Mutations in an antibody Fv modelled against glutaredoxin

An arginine projects from a helix of this bacterial glutaredoxin, on a face it shares with several lysines and a patch of hydrophobic side chains. The binder is an antibody Fv directed at that face. Nothing here is measured: all structures are computed, and each mutation's effect is inferred from how a prediction model rates the interface.

Target sequence: MKLELFYKESCPYCQKVLRFMEMNKIDDVELKDIVANPEFRDTLVEVGGKGQVPCLFIDSKPMYESMDIIKFLKERLN

Starting Fv: VH: QVQLQESGPGLVAPSQSLSITCTVSGFSYTDYDDNWVRQPPGKGLEWLGMIASGGGTSYNSALKSRLSISKDNSKSQVFLKMNSLHTDDTARYYCARSYADFIDYWGQGTTLTVSS VL: DIVLTQSPASLSASVGETVTITCRASGNIEIALAWYQQKQGKSPQLLVYYVDLLLDGVPSRFSGSGSGTQYSLKINSLQPEDFGSYYCQHEYSYPLTFGGGTKLEIK

Numbering runs sequentially along each chain, without an antibody scheme. Binder residues are marked VH or VL. In the starting model, VH gathers around target Arg19, while VL covers target Phe20, Met23 and Met67 and pairs acidic residues with target Lys71 and Lys74. Each mutant is compared with the baseline, the best design up to that point.

With tryptophan in place of VL Tyr50, predicted affinity falls sharply. This CDR-L2 tyrosine lies against target Phe20, Met67, Ile70 and Lys74, whereas the mutant has no reliable binding pose. The larger ring may not fit among these residues.

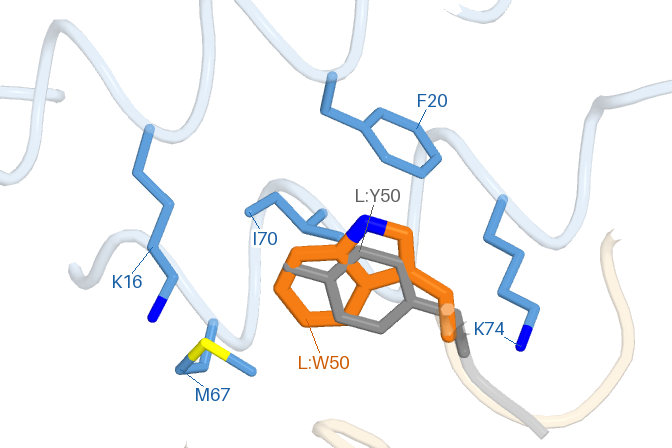
Tryptophan in place of VL Tyr50 near target Phe20, Met67, Ile70 and Lys74, with the old side chain gray, the new one orange and target residues blue. Only one of the repeated predictions is pictured each time, with dashes for its possible hydrogen bonds; a bond that most other predictions lack is treated as absent in the text.

Aspartate in place of VL Glu30 is predicted to bind more tightly than the baseline. This CDR-L1 residue gives up contact with target Met67 but keeps its salt bridge to target Lys71, which a shorter acid may hold with less loss of freedom. Elsewhere, VH Tyr29 gains a hydrogen bond to target Glu22 and VH Ala100 leaves target Arg19. The mutant becomes the baseline.

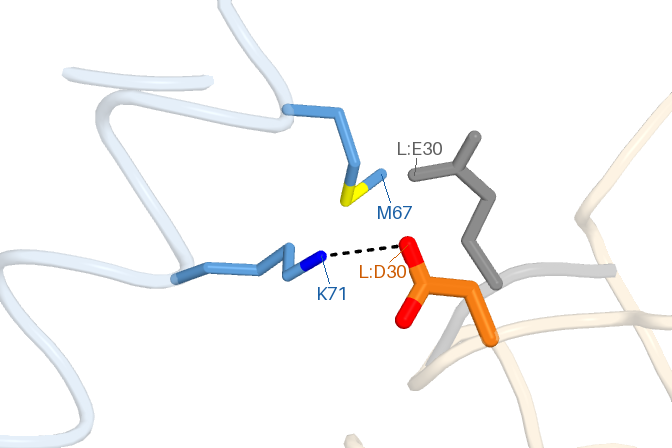
Aspartate in place of VL Glu30, with target Met67 and Lys71.

With glutamine in place of VL Glu91, one would expect binding about as tight as before. Neither side chain makes steady contact from this CDR-L3 position, so its charge seems to matter little. VH Ala100 returns to target Arg19 and VH Tyr29 loses its bond to target Glu22. The baseline stands.

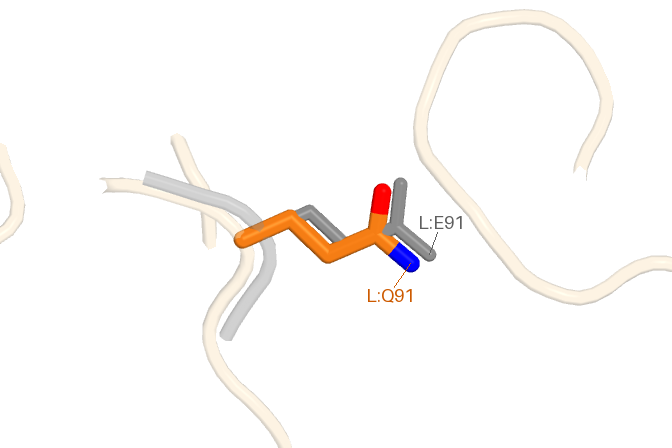
Glutamine in place of VL Glu91, with no target residue near enough to draw.

Phenylalanine in place of VL Tyr49 greatly reduces predicted affinity. This framework tyrosine rests on target Met23 and hydrogen-bonds to target Asn24. The mutation removes only the hydroxyl, yet the model finds no convincing pose, which suggests that the bond helps position VL.

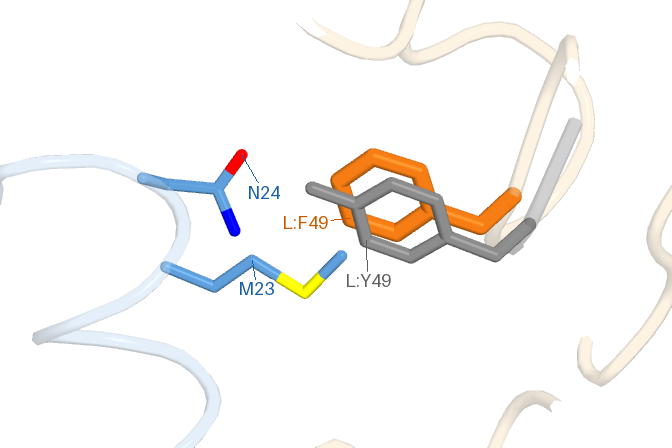
Phenylalanine in place of VL Tyr49, with target Met23 and Asn24.

Isoleucine in place of VL Tyr50 is modelled as a far looser binder. No dependable pose replaces the tyrosine's contacts with target Phe20, Met67, Ile70 and Lys74. A short, branched side chain probably cannot cover the same surface as the ring.

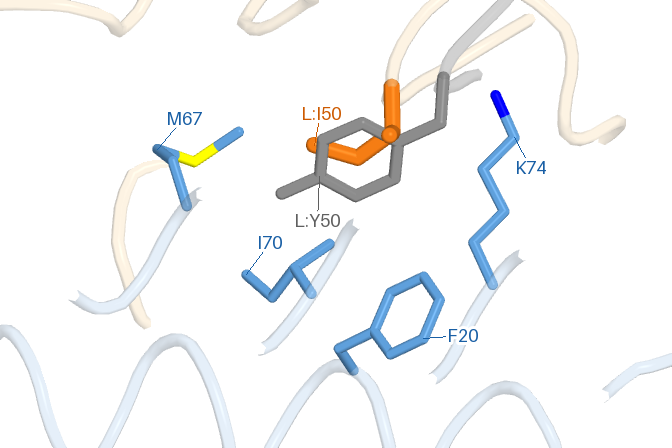
Isoleucine in place of VL Tyr50, with target Phe20, Met67, Ile70 and Lys74.

Glycine in place of VH Asp101 would be expected to bind about as well as the baseline, and is not kept. The CDR-H3 aspartate forms a salt bridge with target Lys16, which glycine only grazes. The VH Tyr29 bond to target Glu22 and the packing of VL Asp30 against target Lys71 also lapse. The Lys16 bridge apparently adds little, perhaps because pairing the charges barely repays their loss of water.

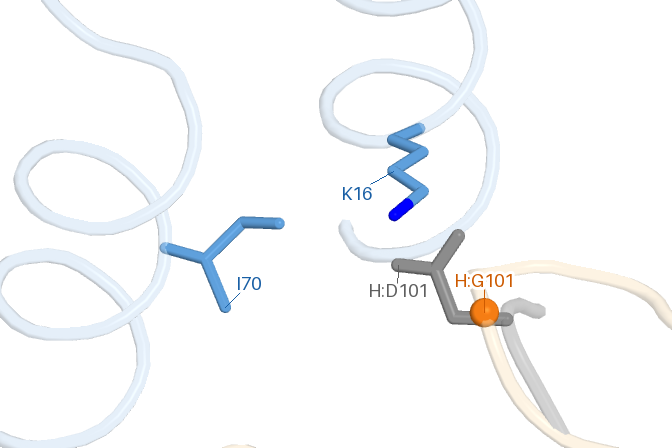
Glycine in place of VH Asp101, with target Lys16 and Ile70.

With tyrosine in place of VH Asp31, predicted affinity rises. In CDR-H1, the aspartate touches target Gln15 and hydrogen-bonds through its backbone to target Arg19. Tyrosine loses that bond but keeps Gln15 and reaches Glu9 in a target loop. The ring plausibly helps by widening the interface, and the mutation is carried forward.

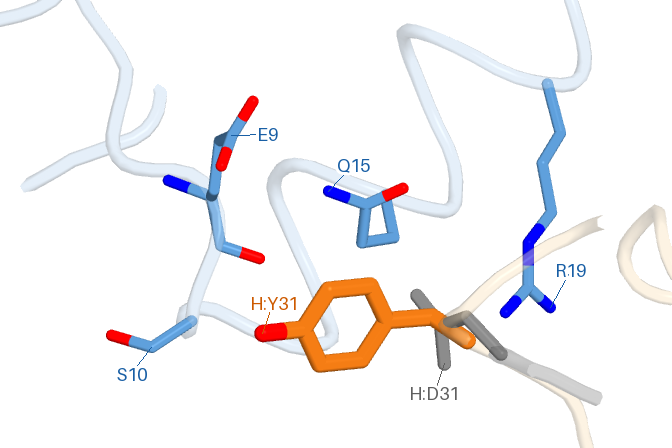
Tyrosine in place of VH Asp31, with target Glu9, Ser10, Gln15 and Arg19.

Methionine in place of VH Ser98 is predicted to be a looser binder than the baseline. Neither residue steadily touches the target, so the contacts do not explain the loss. The longer side chain might disturb the shape of CDR-H3.

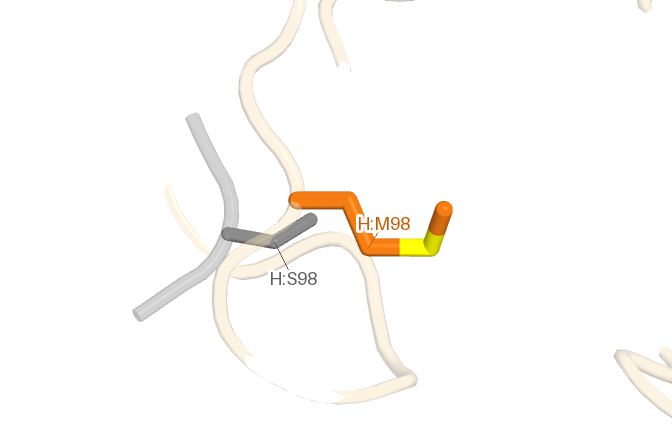
Methionine in place of VH Ser98, with no target residue near enough to draw.

One would expect phenylalanine in place of VH Tyr29 to weaken binding. The CDR-H1 tyrosine meets target Glu22 and hydrogen-bonds to it, while phenylalanine has no lasting contact. The hydroxyl may be useful, although earlier mutants lose this bond at no evident cost, so it is an incomplete explanation.

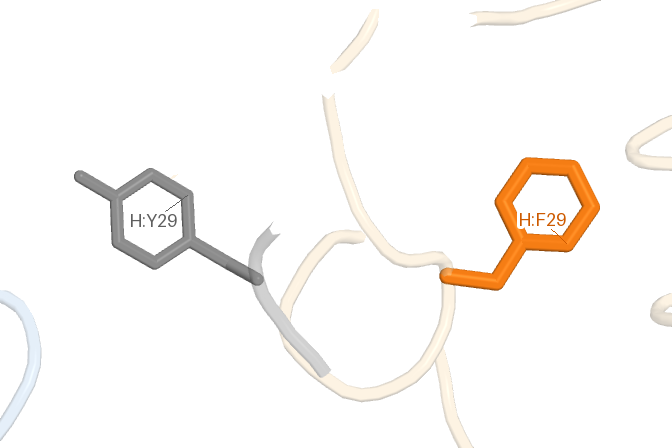
Phenylalanine in place of VH Tyr29, with the old binder laid onto the new pose and no target residue near enough to draw.

Valine in place of VL Ile31 lowers predicted affinity. From CDR-L1, isoleucine spans target Met67 and Lys71, but valine reaches only the lysine. Isoleucine's extra carbon seems to supply useful hydrophobic contact with the methionine.

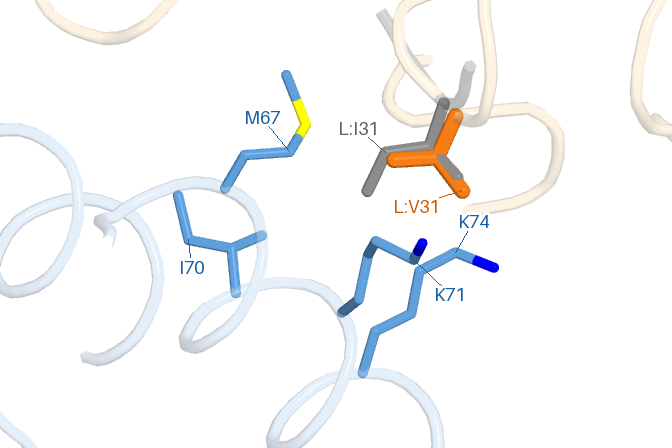
Valine in place of VL Ile31, with target Met67, Ile70, Lys71 and Lys74.

Valine in place of VH Tyr99 is modelled as roughly on par with the baseline, and is not adopted. This CDR-H3 position loses its packing and hydrogen bond with target Glu22 but stays against target Arg19, which VH Tyr29 now touches too. Covering the arginine may matter more here than reaching the glutamate.

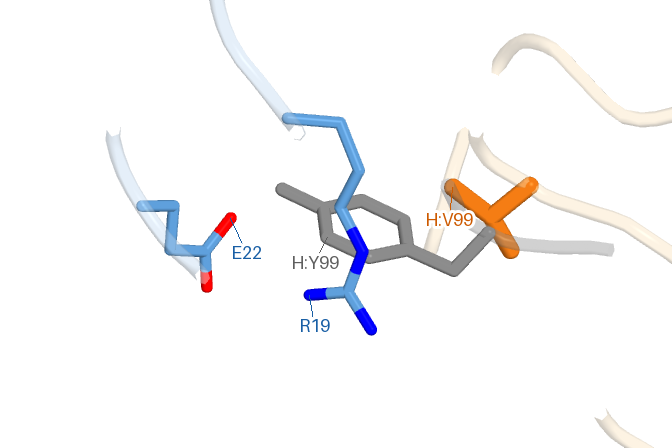
Valine in place of VH Tyr99, with target Arg19 and Glu22.

Phenylalanine in place of VL Tyr49, now on the baseline carrying VH Tyr31, would be expected to bind more weakly. This time a pose forms, with the ring still on target Met23 but no hydrogen bond to target Asn24. A new salt bridge between VL Asp56 and target Lys25 does not make up the difference. The penalty is smaller than before, but both results point to the hydroxyl.

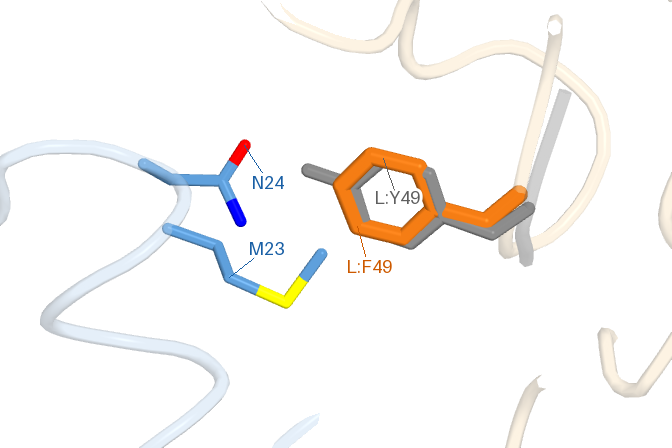
Phenylalanine in place of VL Tyr49, with target Met23 and Asn24.

With methionine in place of VL Tyr50, predicted affinity declines. Methionine touches target Phe20, Ile70 and Lys74, just as tyrosine does in this baseline, so the contacts alone do not explain the result. A flexible chain may fill the space less snugly than a flat, rigid ring.

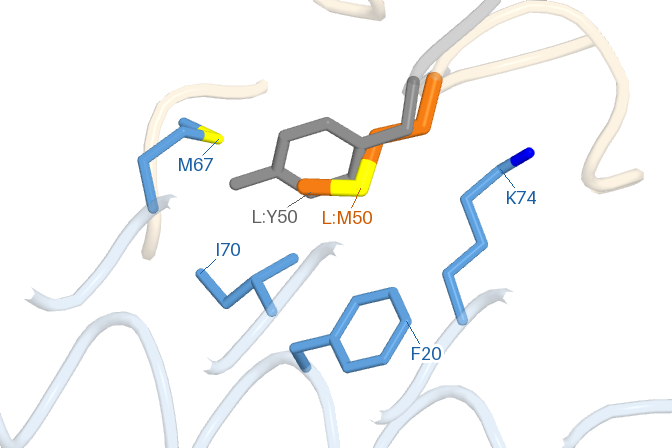
Methionine in place of VL Tyr50, with target Phe20, Ile70 and Lys74.

Leucine in place of VH Asp101 is predicted to be the tighter binder and becomes the baseline. The salt bridge to target Lys16 disappears, but leucine nestles against that lysine and also target Arg19 and Phe20. Lysine and arginine have long hydrocarbon stems, which can join an aromatic ring in forming a nonpolar surface. Since glycine removes the charge without benefit, the gain probably comes from the added packing.

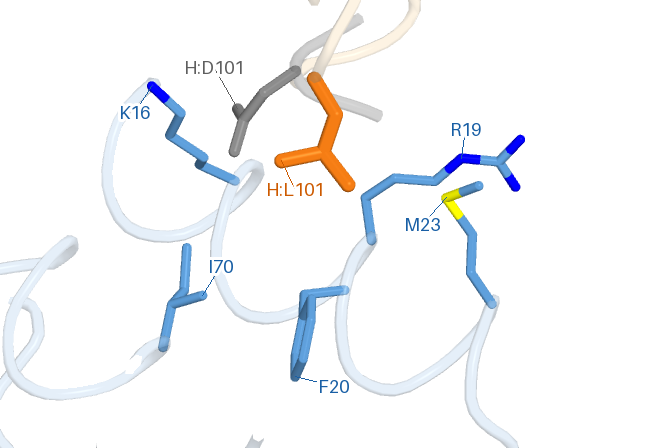
Leucine in place of VH Asp101, with target Lys16, Arg19, Phe20, Met23 and Ile70.

With valine in place of VH Ala100, one would expect essentially unchanged binding. Alanine in CDR-H3 already touches target Gln15 and Arg19. Valine adds target Lys16, and VH Tyr31 gains a hydrogen bond to the backbone of target Ser10. These additions bring no clear benefit, so alanine stays.

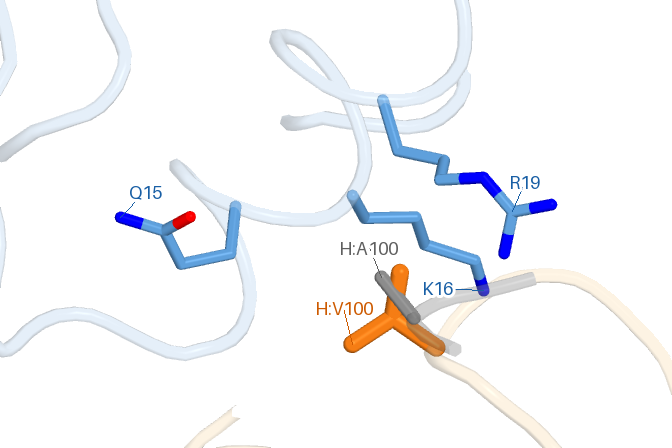
Valine in place of VH Ala100, with target Gln15, Lys16 and Arg19.

Arginine in place of VL Tyr50 causes a large drop in predicted affinity. The tyrosine's contacts with target Phe20, Met67, Ile70 and Lys74 give way to an unsettled pose. A positive charge is likely ill suited to a hydrophobic patch rimmed by lysines.

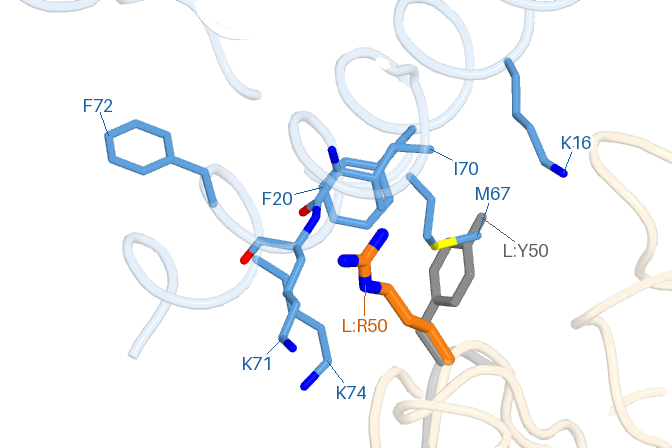
Arginine in place of VL Tyr50, laid onto the earlier design's pose, with target Lys16, Phe20, Met67, Ile70, Lys71 and Lys74.

Phenylalanine in place of VL Asp52 is modelled as much looser than the baseline. The CDR-L2 salt bridge to target Lys74 becomes a simple packing contact. VH Leu101 also loses target Lys16, which pairs with VL Glu91, and VL Leu53 loses target Leu77. These distant changes suggest that the bridge helps hold the whole Fv in position.

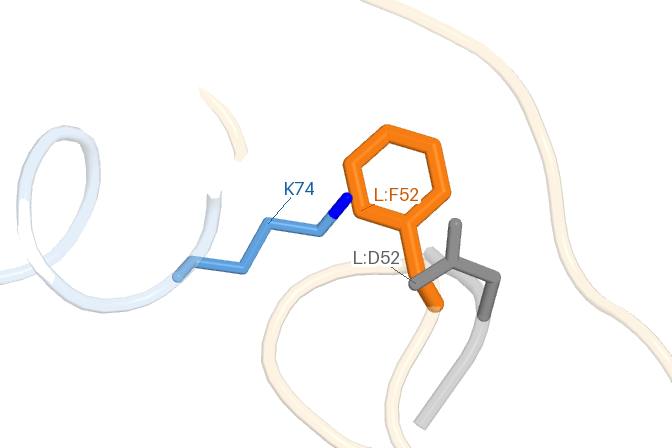
Phenylalanine in place of VL Asp52, with target Lys74.

The best design overall carries aspartate in place of VL Glu30, tyrosine in place of VH Asp31 and leucine in place of VH Asp101. It is predicted to bind far better than the starting Fv, with moderate confidence in the interface. In its model, VH Tyr31 touches target Ser10 and Gln15 and hydrogen-bonds to the backbone of target Glu9, while VH Asp104 forms a salt bridge with target Arg19.

Final Fv: VH: QVQLQESGPGLVAPSQSLSITCTVSGFSYTYYDDNWVRQPPGKGLEWLGMIASGGGTSYNSALKSRLSISKDNSKSQVFLKMNSLHTDDTARYYCARSYALFIDYWGQGTTLTVSS VL: DIVLTQSPASLSASVGETVTITCRASGNIDIALAWYQQKQGKSPQLLVYYVDLLLDGVPSRFSGSGSGTQYSLKINSLQPEDFGSYYCQHEYSYPLTFGGGTKLEIK

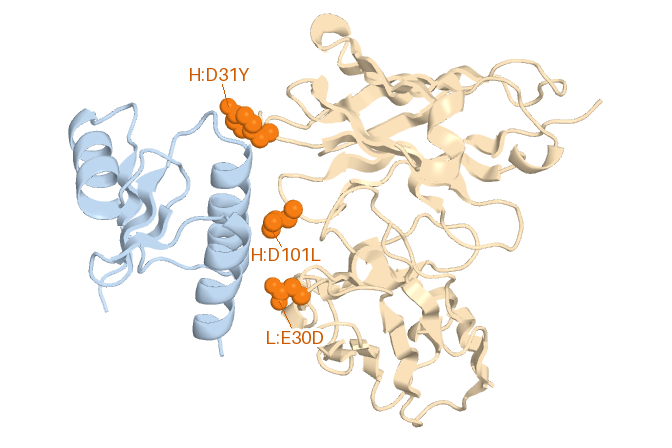
The final complex, with the target pale blue, the binder pale orange and the side chains that differ from the start as orange spheres.

On this target, the predictions favor close packing around Phe20, supplied by tyrosine at VL position 50 and leucines at VL 53 and VH 101. They favor isoleucine at VL 31 against target Met67, a tyrosine hydroxyl at VL 49 for target Asn24, and tyrosine at VH 31 to reach the target's Glu9 loop. The lysines call for different partners: aspartates at VL 30 and 52 suit target Lys71 and Lys74, whereas target Lys16 does better with a hydrophobic neighbour. VH 99 and 100, beside target Arg19, tolerate valine without gaining from it. The predictions argue against replacing VL Tyr50 with a larger, aliphatic or positively charged residue, removing the hydroxyl of VL Tyr49 or VH Tyr29, shortening VL Ile31, enlarging VH Ser98 to methionine, or trading the acid at VL 52 for a ring.